Minibinder design against a putative nucleotidyltransferase from Thermus thermophilus

The target was a putative nucleotidyltransferase from Thermus thermophilus, with this sequence: MATSLDRDKEAVLRALRPYLEGTGTRLFLFGSFARGEGRQASDLDLALLSPVPLKDLMPLLREALEEAPVVRRVDLVDLAEAEPAFRERVLSEGVLWAEF

The starting design was an 86-residue minibinder: NNEEEESEEELEEMERAFERLAYRIKERLEEESGSKLTADIEREDDGSLRAELEELDGGGNPIRKFKLSFTKKVLKLLAKHEKKLQ

In silico complex, binder last:
């Protein structure tokens, strides 16, 4: 049976794909779930790295995730705007969920 | 019925919203790279819009390509979002 995290992943991908397909954007899971420390109440920490600047899309992407059937609070970070050390950590330790 | 068809005015609004988005992305890429980009926007048969942005070197030669494609459903959401900002 699929886990609740697997269901969340599927819902997230379905919500984001219409905006990101073909852009070359990568989606990563990071934070507690990526470290195997996630709990039922934990936030879902997601990050995007894209060759296309996402600044103008981020509000649309966040709105799409708020409307998705994901019960957890979803945090979405644009790695292009993040501090370099954080970006390096996500790229080295995060779990790749999709390439669009 | 209008349930499954967009008016000509709605289609124009959707196209202009996409063009503005593509232009903003082009400007950001130009600022980041210091390069000039071209933009080519086309309507697909299914009503989606595609932007292809192409980065040029100092001699005008293409060196990178960036793509963005929105379905008609997403174009409606983009246009609606822009109206909320006004």
């Amino acid at each position: 049976m699929a886990t609740s995290l697997d269901r969340d992943k599927e819902a997230v991908l379905r919500a984001l794909r219409p905006y990101l397909e073909g852009t070359g954007t990568r989606l990563f899971l990071f934070g507690s779930f990526a470290r195997g420390e996630g709990r039922q109440a934990s936030d879902l920490d997601l990050a995007l790295l894209s060759p296309v600047p996402l600044k103008d899309l981020m509000p649309l992407l966040r709105e799409a995730l708020e409307e998705a059937p994901v019960v957890r609070r979803v945090d979405l970070v644009d790695l292009a705007e993040a501090e370099p050390a954080f970006r390096e950590r996500v790229l080295s330790e995060g779990v790749l969920w999709a390439e669009f | 019925n209008n349930e499954e068809e967009e008016s000509e005015e709605e289609l124009e609004e959707m196209e202009r919203a996409f063009e503005r988005l593509a232009y903003r992305i082009k400007e950001r890429l130009e600022e980041e790279s210091g390069s000039k980009l071209t933009a080519d926007i086309e309507r697909e048969d299914d009503g989606s819009l595609r932007a292809e942005l192409e980065e040029l070197d100092g001699g005008g030669n293409p060196i990178r390509k960036f793509k963005l494609s929105f379905t008609k459903k997403v174009l409606k959401l983009l246009a609606k979002h822009e109206k909320k900002l006004q």

The target site combined largely nonpolar residues (P18, Y19, P51, V52, P53, L57, P59, L60) with charged ones (K55, D56, E63, E67). The binder faced it with two helices and its third strand. All structures were predicted, and outcomes came from comparing the modelled interfaces, with nothing measured. Each round edited the best design so far, called the reference.

In round 1, F70→V + L77→F was predicted to be severely damaging. Binder F70, on the third strand, had rested against target Y19 and L57, while L77, on the second helix, grazed target Y19 and L60. The variant could not be placed reliably, leaving each edit's role unknown.

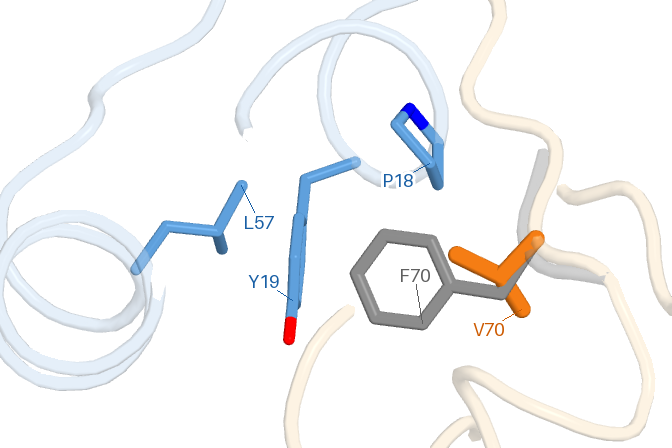
F70→V is overlaid on the earlier pose near target P18, Y19 and L57, with the old side chain gray, the new one orange and target residues blue. Here and below, any dashes link polar atoms that lie close in one sampled model; the text counts only contacts that most of the models share.

Round 2, L29→M + L68→V, underperformed in silico. On the first helix, methionine kept leucine's contact with target P53. On the third strand, position 68 traded faint contacts with target Y19 and L57 for one with V52. These small shifts did not clearly explain the loss.

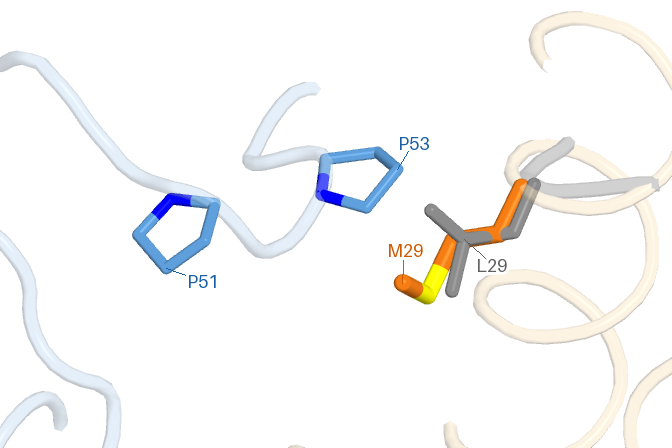
L29→M is shown beside target P51 and P53.

With F70→A + K84→F, round 3 underperformed badly in silico, yielding no dependable pose. The edits removed both the ring that lay against target Y19 and L57 and the second-helix charge that paired with target E63. Either loss could have mattered.

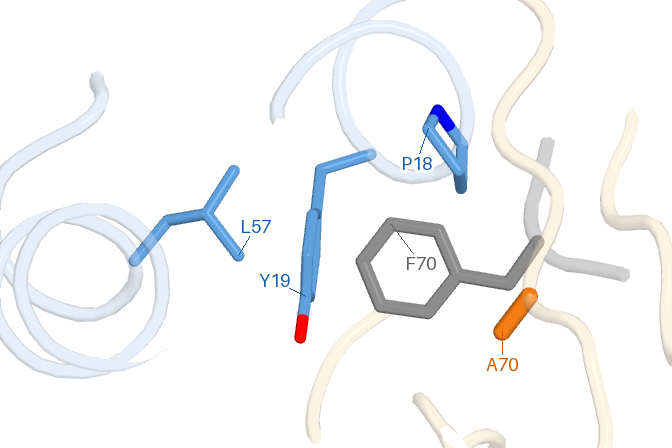
F70→A appears with target P18, Y19 and L57.

Round 4 combined K67→N + H81→V and was predicted to be highly damaging. Strand position 67 remained peripheral. On the second helix, valine met target P59, L60 and E63, where histidine had met L60. Binder L77 gained packing too, but F70 shifted from target L57 to L60, so the added contacts may have reflected a poorer overall fit.

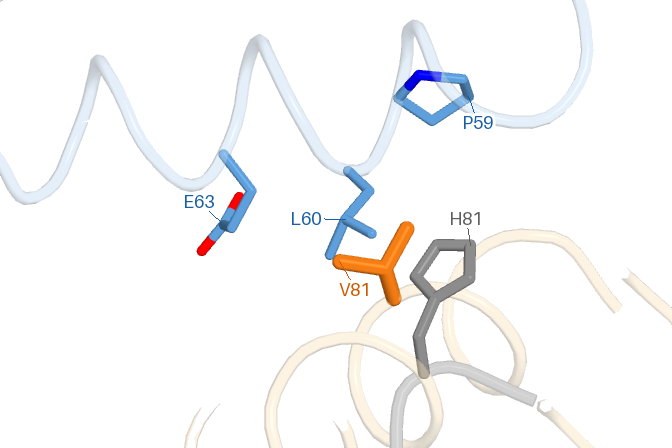
H81→V is drawn with target P59, L60 and E63.

In round 5, L77→K + K84→R outperformed the reference in silico. Where leucine had only brushed target Y19 and L60, lysine formed a salt bridge with target E67, while arginine preserved the bridge to E63. The added charge pair on this acidic patch was the likelier cause, although neither edit was tested alone. Both were carried forward.

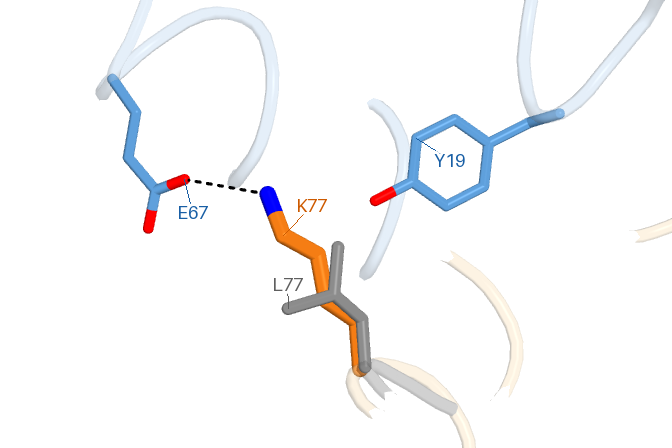
L77→K is shown near target Y19 and E67.

R24→I + L78→V, in round 6, was predicted to be very damaging. On the first helix, isoleucine could not replace arginine's salt bridge to target D56, and on the second, the shorter valine scarcely reached target L60. Binder L21 and R28 also lost packing against target L57 and K55, respectively, suggesting a wider loosening.

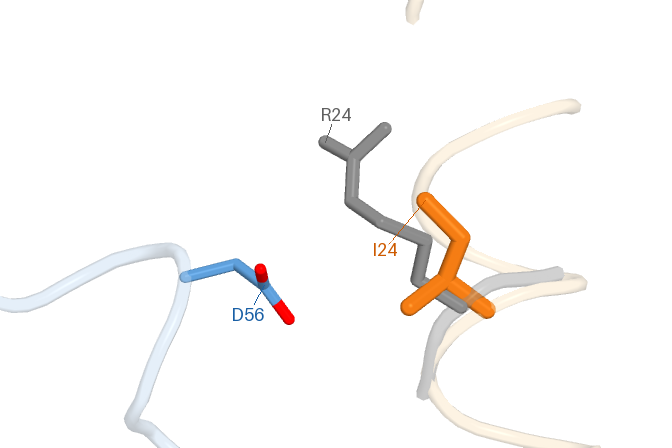
R24→I appears beside target D56.

Round 7 introduced V74→P + H81→Y, which was predicted to be advantageous. Both positions kept their target partners, P18 and Y19 for 74, and P59 and L60 for 81. Proline may have steadied the start of the second helix, or tyrosine's larger ring may have covered its nonpolar partners better. The pair entered the reference.

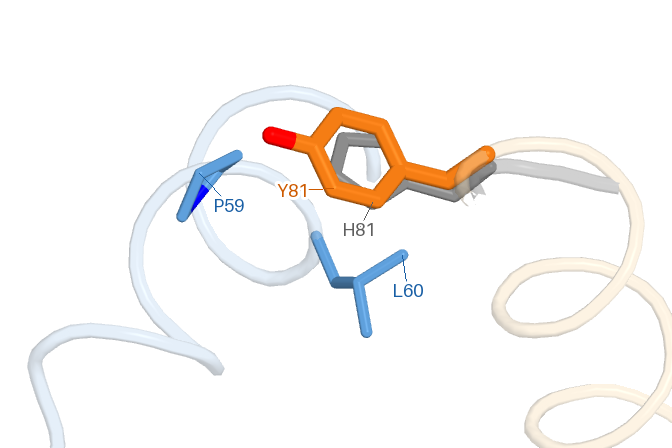
H81→Y is drawn with target P59 and L60.

Round 8, A39→V + T71→P, outperformed in silico. Position 39, on the first strand, had no consistent target contact before or after. In the loop preceding the second helix, proline settled against target P18, which threonine had only skimmed. Closer packing or a stiffer loop could explain the gain, though V39 may have helped indirectly. Both edits were kept.

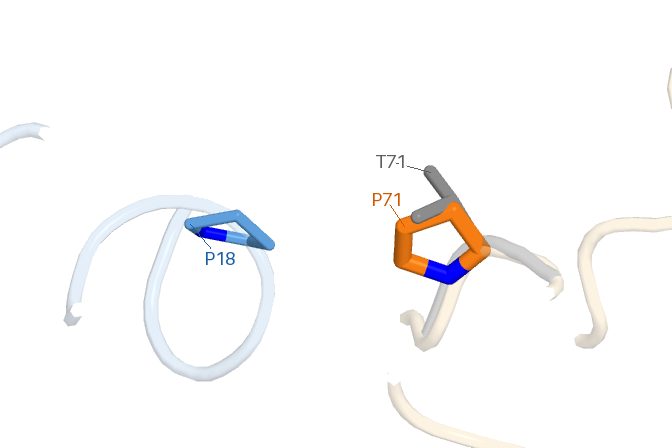
T71→P is shown next to target P18.

In round 9, E32→Q + F70→L was predicted to be tolerated, with no gain, so the reference stood. First-helix position 32 stayed at the fringe of target P53. Leucine at 70 held target Y19 but released L57, suggesting that the latter contact was dispensable here.

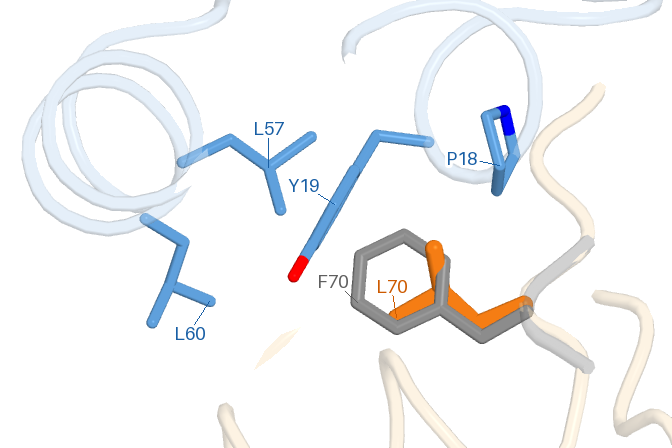
F70→L appears among target P18, Y19, L57 and L60.

F66→N + F70→L roughly matched the reference in silico in round 10 and was not adopted. On the third strand, asparagine kept target V52 but lost P51, and leucine again held only Y19. The bridge from binder R84 to target E63 also disappeared, without evident net cost.

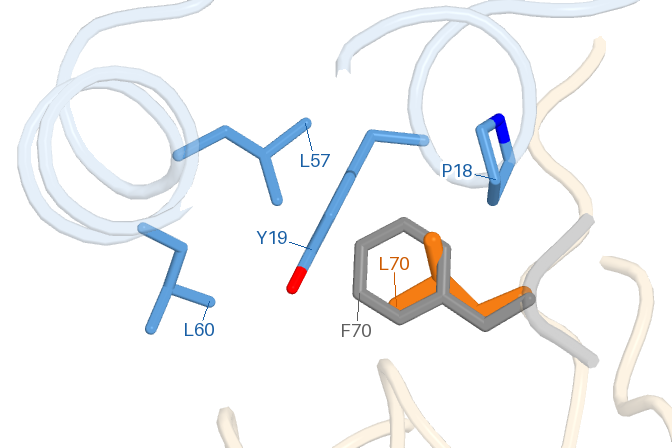
F70→L is drawn with target P18, Y19, L57 and L60.

Round 11, E32→M + K67→Q, was predicted to be neutral and left the reference in place. Both positions remained marginal, 32 near target P53 and 67 near target G22, T23 and V52, which probably explained why their charges mattered little.

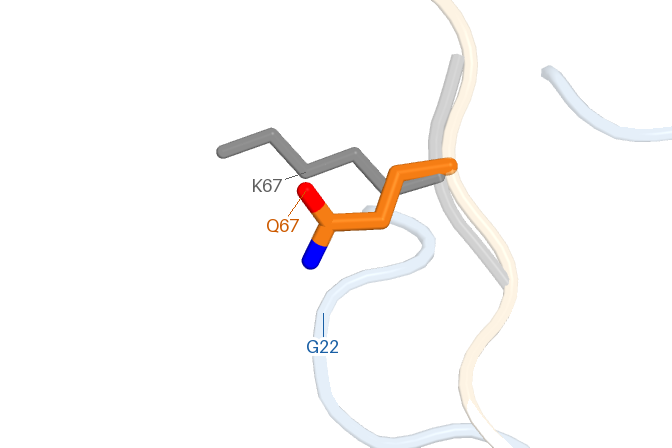
K67→Q is shown beside target G22.

In round 12, R24→A + R28→V underperformed in silico. Both first-helix arginines had formed salt bridges with target D56, and both bridges vanished. Valine at 28 still met target P53 but no longer K55. Leaving the aspartate without these partners was a plausible cause.

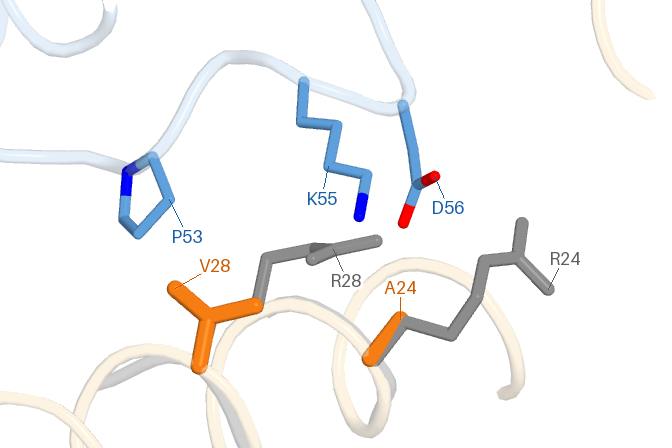
R24→A and R28→V appear with target P53, K55 and D56.

Round 13 paired R28→S + F70→L and was predicted to be tolerated, without displacing the reference. Leucine again retained target Y19. Serine kept target P53 and lost the D56 bridge and K55 packing, but also removed a positive charge from beside K55, perhaps in compensation. Alongside rounds 6 and 12, this suggested that binder R24 was the more important arginine.

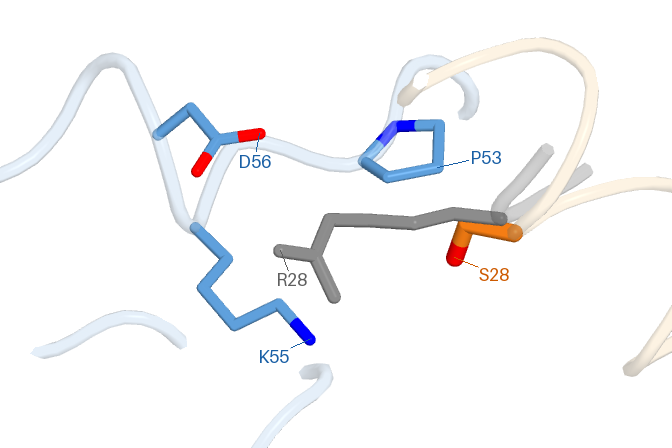
R28→S is drawn near target P53, K55 and D56.

I25→H + L78→K, in round 14, was predicted to be severely damaging, and no reliable complex emerged. Binder I25, on the first helix, had packed against target V52, and L78 against target L60. Polar or charged replacements probably suited these hydrophobic contacts poorly, or disturbed the binder's own fold.

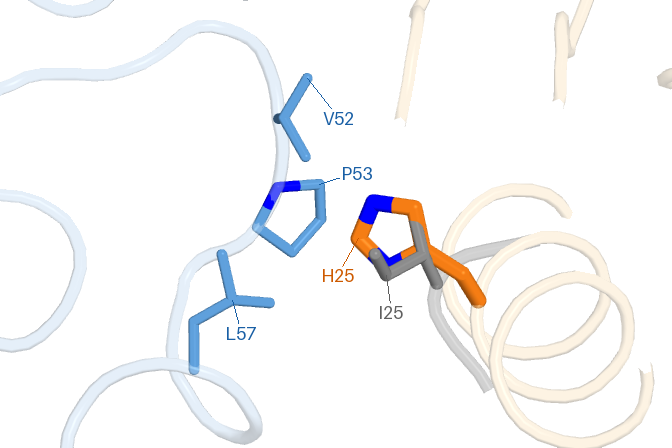
I25→H is overlaid on the earlier pose near target V52, P53 and L57.

Round 15, L21→R + Y81→F, underperformed heavily in silico, leaving the pose uncertain. First-helix L21 had contacted target L57, and binder Y81 had covered target P59 and L60. Putting a charge against leucine seemed more disruptive than removing a hydroxyl, but the effects were not separated.

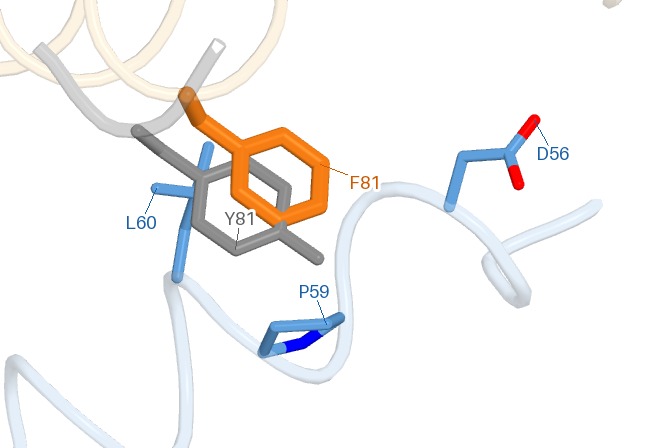
Y81→F is shown with target D56, P59 and L60.

In round 16, L68→Q + K77→L was predicted to be strongly damaging. Glutamine gained a hydrogen bond to the backbone of target Y19, and leucine packed against target Y19, L60 and E63. These gains apparently could not offset losing the E67 bridge, making strand position 68 polar, or both.

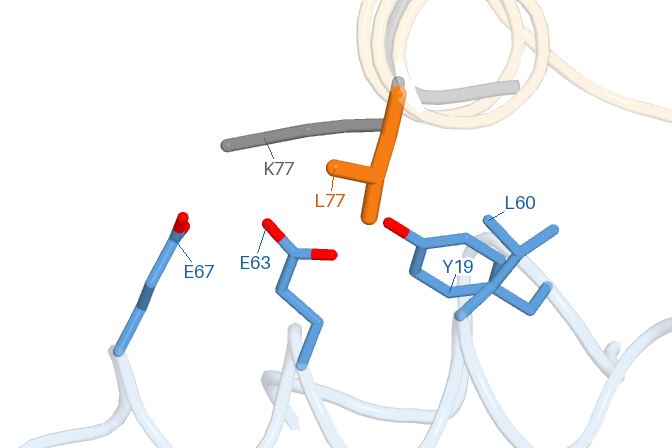
K77→L appears among target Y19, L60, E63 and E67.

Round 17, E32→D + K77→E, underperformed in silico. Aspartate lost an already faint contact with target P53. Glutamate replaced the salt bridge with a negative charge close to target E63 and E67, making repulsion the likelier explanation.

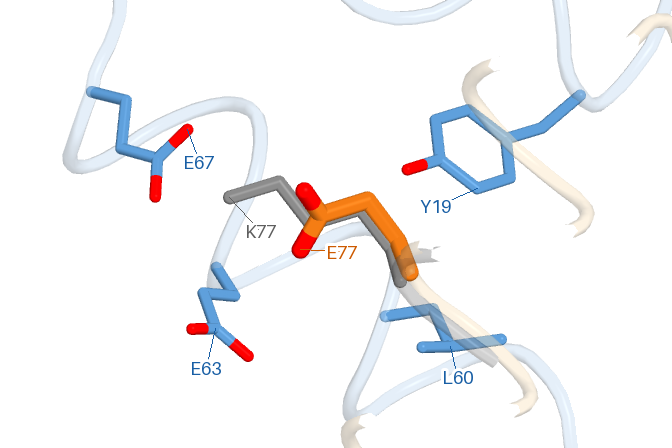
K77→E is drawn with target Y19, L60, E63 and E67.

F70→M + P74→I was predicted to be damaging in round 18. Methionine only grazed target P18, Y19 and L57, lacking the firm Y19 contact of phenylalanine or leucine. Isoleucine retained target P18 and Y19, though losing proline's rigidity may also have contributed.

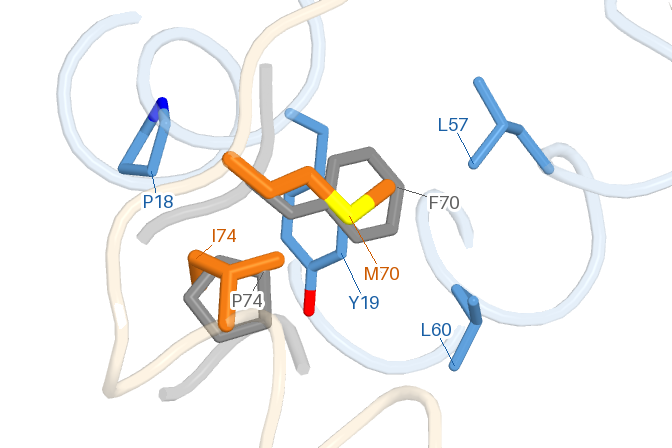
F70→M and P74→I are shown near target P18, Y19, L57 and L60.

The best design was the round 8 reference, which carried A39→V + T71→P + V74→P + L77→K + H81→Y + K84→R and far outperformed the start in silico, with a confidently predicted interface. Its sequence was: NNEEEESEEELEEMERAFERLAYRIKERLEEESGSKLTVDIEREDDGSLRAELEELDGGGNPIRKFKLSFPKKPLKKLAKYEKRLQ

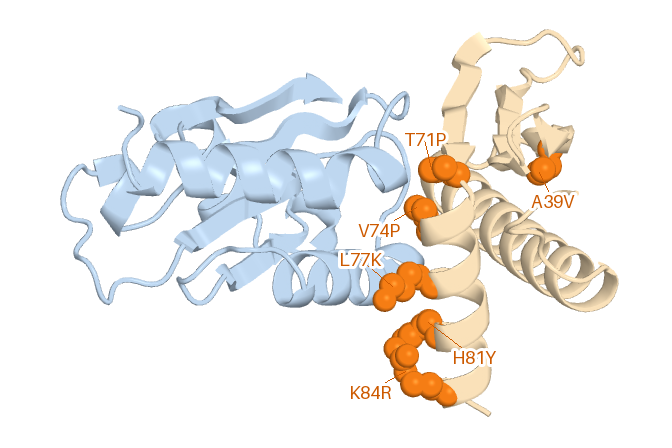
The final complex shows the target in pale blue and the binder in pale orange, with side chains that differ from the start as orange spheres.

The predictions favored hydrophobic packing flanked by positive charges facing the target's acids, although paired edits left individual preferences as inferences. Binder L21, I25 and L78 supplied aliphatic partners for target L57, V52 and L60, respectively. Phenylalanine or leucine at binder position 70 suited target Y19, prolines at 71 and 74 suited the surface around target P18, and tyrosine at 81 covered target P59 and L60. The best-supported salt bridges joined binder R24 to target D56 and binder K77 to target E67. Those from binder R28 and R84 appeared more expendable, and positions 32, 66 and 67 each accepted some change.

The predictions disfavored designs with polar or charged residues at binder positions 21, 25, 68 or 78, small side chains at 70, 78 or 81, no positive charge at 24, or an acid at 77. Extra contacts alone did not reliably signal better predicted binding.